The target is a response regulator from Paenibacillus, possibly a single domain of the full protein. Its binding site is a largely hydrophobic surface formed by two helices, a short strand and neighbouring loops, with charged residues along the edge. The binder is a nanobody, numbered sequentially rather than by an antibody scheme. All structures and binding effects here are computed, not measured in a laboratory.

Target sequence: MEAGIHREFPTMSKKINENINVALVDRDSEWCCRFAKLLETETDIHLINTSATKEEAVRASLQLDVDVVVVNATLQPSGCDGLDATKDILAKKDVPVITVASSADPEVIVEAITVGAVNFISKADM

Starting nanobody: QVQLVESGGGLVQAGGSLRLSCTASGRTSSIGSGAWFRQAPGKEREFLATVNLGREITYYMDSVKGRFTISRDKGKNTVYLQMDSLKPEDTAVYYCTAGEDDDYNELYWGQGTQVTVSS

Predicted structure:
Amino acid sequence: MEAGIHREFPTMSKKINENINVALVDRDSEWCCRFAKLLETETDIHLINTSATKEEAVRASLQLDVDVVVVNATLQPSGCDGLDATKDILAKKDVPVITVASSADPEVIVEAITVGAVNFISKADM
Amino acid sequence: QVQLVESGGGLVQAGGSLRLSCTASGRTSSIGSGAWFRQAPGKEREFLATVNLGREITYYMDSVKGRFTISRDKGKNTVYLQMDSLKPEDTAVYYCTAGEDDDYNELYWGQGTQVTVSS
Repeated sequence: MEAGIHREFPTMSKKINENINVALVDRDSEWCCRFAKLLETETDIHLINTSATKEEAVRASLQLDVDVVVVNATLQPSGCDGLDATKDILAKKDVPVITVASSADPEVIVEAITVGAVNFISKADM
Repeated sequence: QVQLVESGGGLVQAGGSLRLSCTASGRTSSIGSGAWFRQAPGKEREFLATVNLGREITYYMDSVKGRFTISRDKGKNTVYLQMDSLKPEDTAVYYCTAGEDDDYNELYWGQGTQVTVSS
């Protein structure tokens, strides 16, 4: 279970003995809290920011020393805010973006990779 | 406006290898990814792997990770699926898909190519 987190962060695991700063983009505050707790078991991975909107996510990615951004692919009811956020972040900064979603919907996975995410994580697998 | 044609399917013995190709034609300039799906008789379509064409980032489902490799040839507008260590349960119609950089609500789909793995 926690092994899935390290596996899903492969780019950062190449930096042995370095701290990894994570920014999370998700409107679901309950899940954000659980994600933060999951990361607390890792001494080298730190959640340094949570954002709920595309605009906040872009701003945080540019202003903070973020090593990886985790972005929810879909926000009900808008449907695609996370994919748009990913495009906007990558247009301005070369930072790994990982897409997270409630389920492993294949079309969402393909679209996440298409817009430039380096990996996809299902919330169900966490 | 984008057409995808799969090729390379056929009959192969268990333990063997096969390489599928997917060639895109038409308005291909906005295509940002390729992907492979399969559908076995009586089963739901299964996503296998995808590749981002610009960044060459790949993603694999656990069911095929380590046995299948997705790759591309930019000069030929072609995406490949190298399938190694094939098993009878890999028997299916294999479909390639393509996603656009700026319109991610819809995938383009090929017609499919049959792969049959005999025991």

Each candidate is made from, and compared with, the best design so far, called the parent sequence. Edited positions always belong to the binder.

Q: What is the impact of I to L at position 57, Y to W at 59 and Y to L at 104? In CDR2, I57 touches target V118, and Y59 touches target I109, I113 and F120. In CDR3, Y104 contacts target L83, K87, E111 and V115 and hydrogen-bonds to D84.

A: Predicted binding strength decreases. L57 adds target G116 and W59 adds N119, but L104 keeps only E111 and V115. Losing the tyrosine's reach and hydroxyl is a plausible cause, though the edits are not separated.

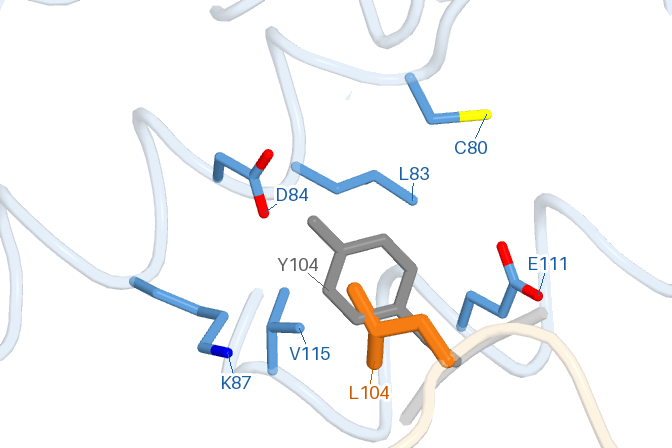
Y to L at position 104 near target L83, D84, K87, E111 and V115, with the old side chain gray, the new one orange and target residues blue. Here and below, any dashes link polar atoms that lie close in one sampled model; the text counts only contacts that most of the models share.

Q: Does binding rise after N to L at position 52? This CDR2 asparagine rests against target I113 and hydrogen-bonds to the backbone of I113 and T114.

A: No, predicted binding falls sharply, and the candidate cannot be placed reliably on the target. Leucine is similar in size but cannot hydrogen-bond through its side chain, so it probably leaves those backbone groups without a partner.

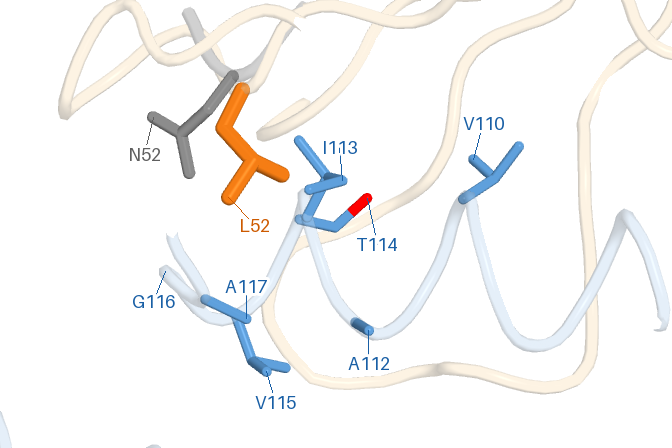
N to L at position 52, laid onto the parent's pose near target I113 and T114.

Q: Could A to H at position 35, I to M at 57 and Y to K at 104 tighten the hold? A35 in CDR1 touches target V110, I57 touches V118, and Y104 spans L83 to V115.

A: No, the modelled hold is much looser. H35 and M57 keep their partners. K104 forms a salt bridge with target D84 and still touches E111, but loses L83, K87 and V115. Binder F37 and T50 also lose contacts. The new charge pair apparently cannot offset the lost packing.

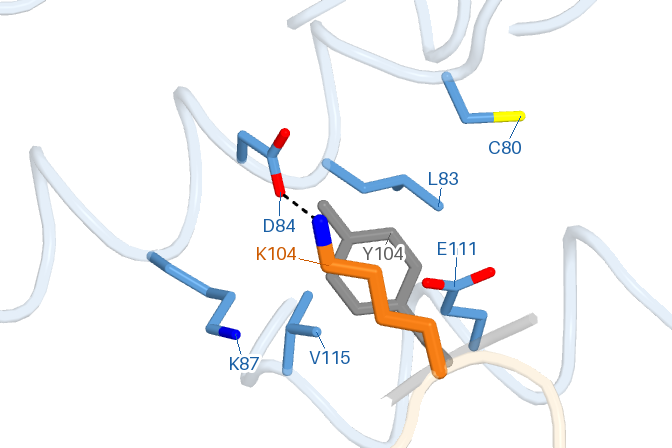
Y to K at position 104 among target L83, D84, K87, E111 and V115.

Q: Suppose S becomes A at position 33, where the CDR1 serine touches and hydrogen-bonds to target T114. What happens?

A: Binding is predicted to weaken. Alanine still touches T114, but the hydrogen bond goes with the hydroxyl, which may explain the drop in this parent. Elsewhere, binder T50 loses target V110, while binder L107 gains target E107.

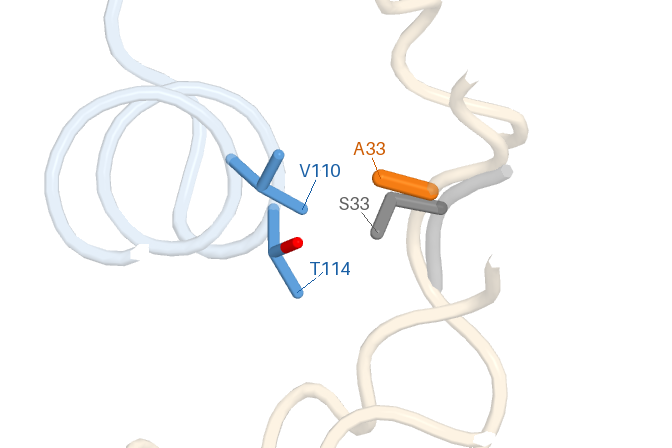
S to A at position 33 beside target V110 and T114.

Q: Before I order D to Y at position 101, does it hurt binding? This CDR3 aspartate only grazes target K87, T114 and V115.

A: No, it is predicted to help, and this candidate becomes the parent sequence. Y101 makes a backbone hydrogen bond to target K87. Since any residue has a backbone, the benefit may be indirect: the ring could settle the loop, or removing a negative charge could suit a site bearing D84 and E111.

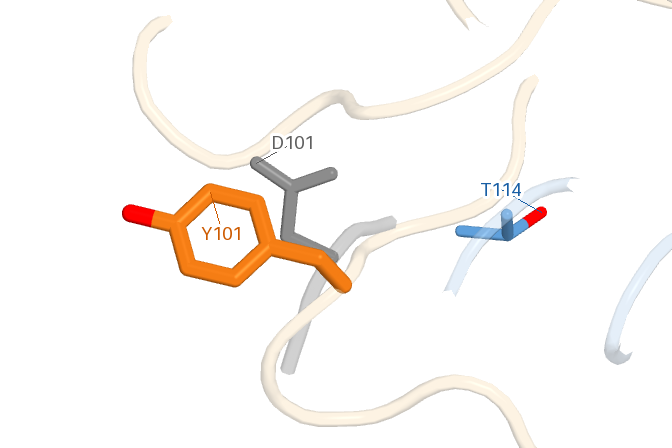
D to Y at position 101, with target T114.

Q: Are S to G at position 30, G to S at 99 and N to G at 105 deleterious? S30 in CDR1 has no lasting target contact. In CDR3, G99 brushes target T114 and N105 brushes E111.

A: No, together they are predicted to be neutral, so the parent stays. S99 settles against T114, the glycines add nothing, and binder F37 loses a contact with target V110. These peripheral changes seem to matter little.

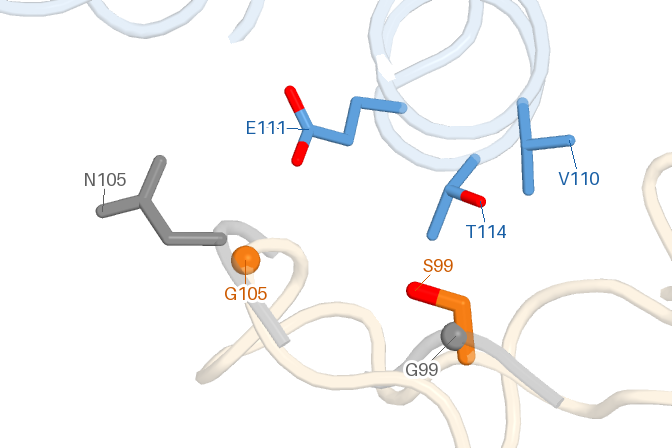
G to S at position 99 and N to G at 105, near target V110, E111 and T114.

Q: What is the impact of L to F at position 107? This CDR3 leucine makes only glancing contact with target E107 and V110.

A: Computed binding strength is essentially unaffected, and the edit is not kept. The ring lies against target E107, V110 and E111, while binder F37 loses V110. One contact may simply be traded for another.

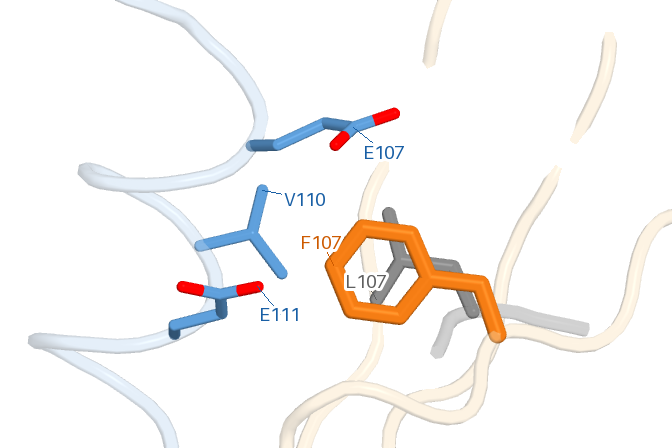
L to F at position 107 beside target E107, V110 and E111.

Q: Does binding rise after S to E at position 33, replacing the serine that hydrogen-bonds to target T114?

A: No, predicted binding falls steeply. E33 touches target V110 and T114 without that bond. Binder A35 and F37 lose their contacts, although I57 and Y104 gain some. A longer, charged side chain probably fits poorly against this mostly nonpolar face and shifts the binder.

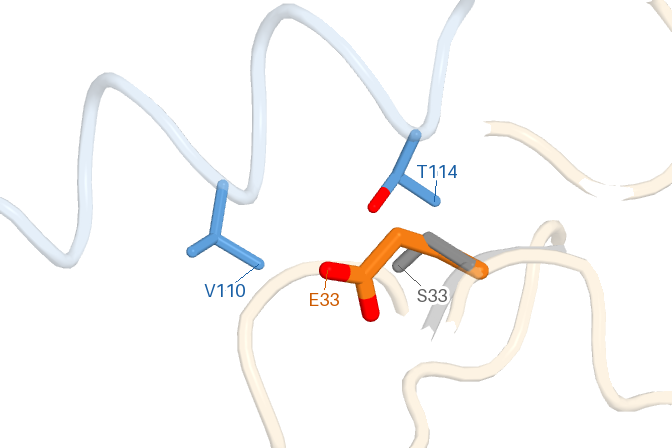
S to E at position 33 beside target V110 and T114.

Q: Could S to F at position 33, N to Y at 52 and E to D at 100 give a tighter hold? S33 and N52 both hydrogen-bond to target T114, N52 also to I113, and E100 in CDR3 skims T114.

A: No, the predicted hold is far looser, with no dependable binding arrangement. Two large rings replace small polar groups and plausibly crowd the helix end, though no single edit can be blamed.

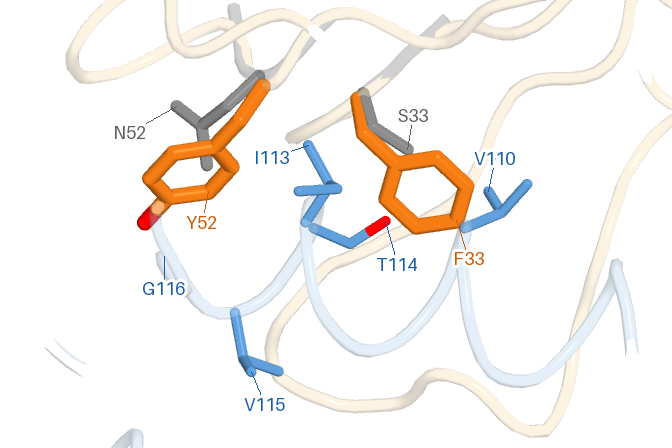
N to Y at position 52 and S to F at 33, laid onto the parent's pose near target V110, I113 and T114.

Q: Suppose Y becomes R at position 59, G becomes L at 99 and Y becomes N at 104. What happens? Y59 covers target I109, I113 and F120, and G99 brushes T114. Y104 keeps its broad contacts and in this parent also hydrogen-bonds to the backbone of target C80 and D84.

A: Binding is expected to weaken greatly. L99 gains target V110, E111 and T114, but R59 retains only I113 and N104 has no persistent partner. Removing both aromatic rings likely costs more than the leucine supplies.

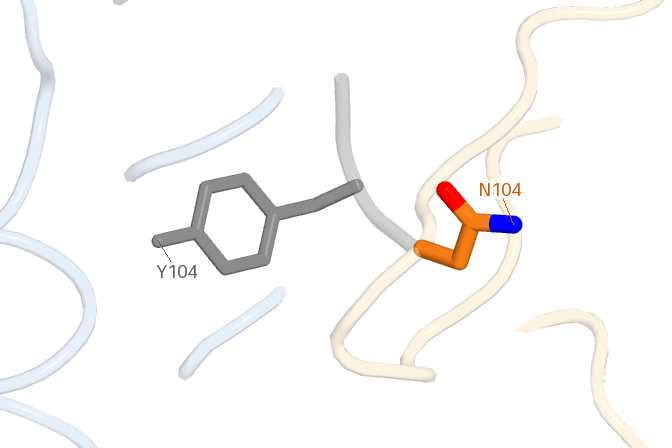
Y to N at position 104, with the old binder laid onto the new pose and no target residue near enough to draw.

Q: Before I order S to A at position 33, G to T at 99 and E to D at 100, do they hurt binding? S33 hydrogen-bonds to target T114, which the other two only graze.

A: No, the set is predicted to be essentially neutral, and the parent stays. A33 again loses the hydrogen bond, T99 rests on T114, and D100 remains marginal. Threonine may compensate, or this parent may depend less on the serine. Either way, that bond is not always essential.

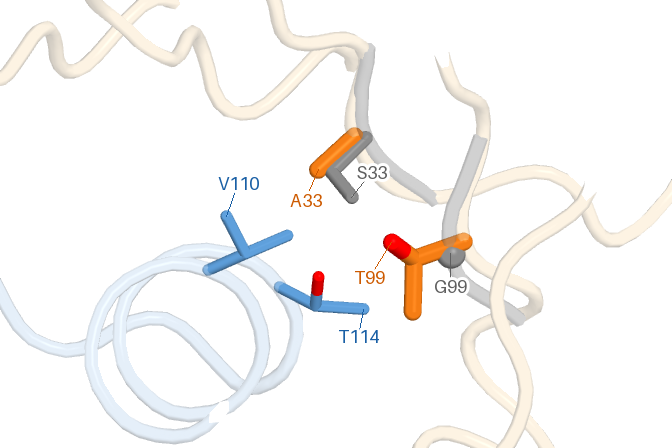
S to A at position 33 and G to T at 99, near target V110 and T114.

Q: Are S to F at position 33, I to L at 57 and G to K at 99 deleterious? S33 bonds to target T114, I57 touches V118, and G99 lies lightly against T114.

A: Yes, severely so in the prediction, which yields no trustworthy placement. Both candidates with F33 behave this way, suggesting too little room for a ring, but each carries other edits.

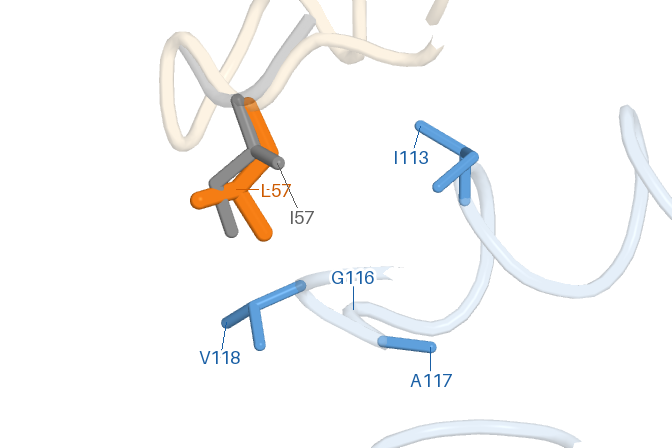
I to L at position 57 near target I113, G116, A117 and V118.

Q: What is the impact of Y to W at position 101, D to E at 102 and Y to T at 104? Y101 makes a backbone hydrogen bond to target K87, D102 grazes K87, and Y104 bridges the two helices.

A: Predicted binding strength decreases. W101 loses the backbone bond, E102 stays marginal, and T104 touches only target E111. Threonine is probably too short to span the helices, though the tryptophan may contribute to the drop.

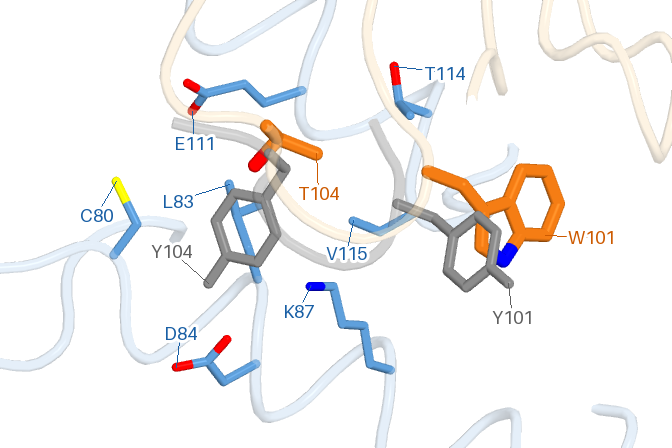
Y to T at position 104 and Y to W at 101, near target D84, K87, E111 and V115.

Q: Does binding rise after G to N at position 99, N to S at 105 and L to R at 107? These residues lightly touch, respectively, target T114, target E111, and target E107 and V110.

A: Yes, predicted binding rises, and this candidate becomes the parent sequence. All three new side chains remain marginal, so their contacts do not explain the gain. Binder D102 gains a backbone hydrogen bond to target K87 and Y104 reaches T114, while A35 and F37 lose contact. CDR3 may be seated differently, and arginine may suit the nearby glutamates, but no edit is isolated.

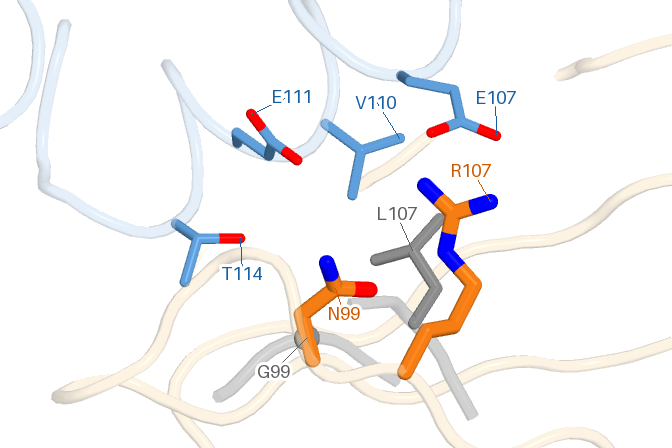
L to R at position 107 and G to N at 99, near target E107, V110, E111 and T114.

Q: Could Y to F at position 59 tighten the hold? The tyrosine lies on target I109, I113 and F120.

A: No, the modelled hold stays similar, and the parent is kept. F59 retains all three partners, suggesting that the ring matters here and the hydroxyl adds little.

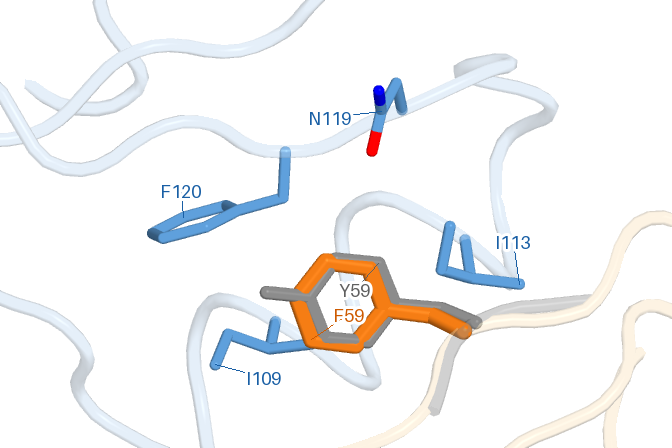
Y to F at position 59 beside target I109, I113 and F120.

The best design overall carries G to N at position 99, D to Y at 101, N to S at 105 and L to R at 107. It is predicted to bind far better than the start, with a confidently modelled interface.

Final nanobody: QVQLVESGGGLVQAGGSLRLSCTASGRTSSIGSGAWFRQAPGKEREFLATVNLGREITYYMDSVKGRFTISRDKGKNTVYLQMDSLKPEDTAVYYCTANEYDDYSERYWGQGTQVTVSS

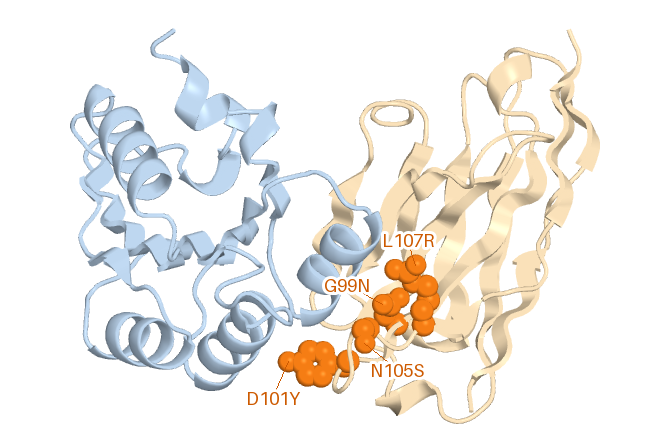
The final complex, with the target pale blue, the binder pale orange and side chains that differ from the start as orange spheres.

The predictions favor covering the target's hydrophobic patch, from P106 to F120, with binder F47, T50, I57 and an aromatic ring at 59. Around target I113 and T114 they favor compact hydrogen-bonding residues, N52 and, less strictly, S33. Tyrosine at 104 bridges the helices and bonds to target D84, and every candidate replacing it fares worse, though always alongside other edits. At the edge, binder Y101 and D102 make backbone bonds to target K87, and R55 pairs with target D94.

The predictions argue against glutamate or bulky rings at 33, leucine or tyrosine at 52, and giving up the ring at 104. They leave the most room for improvement at lightly engaged CDR3 positions, although extra contacts alone do not ensure a gain.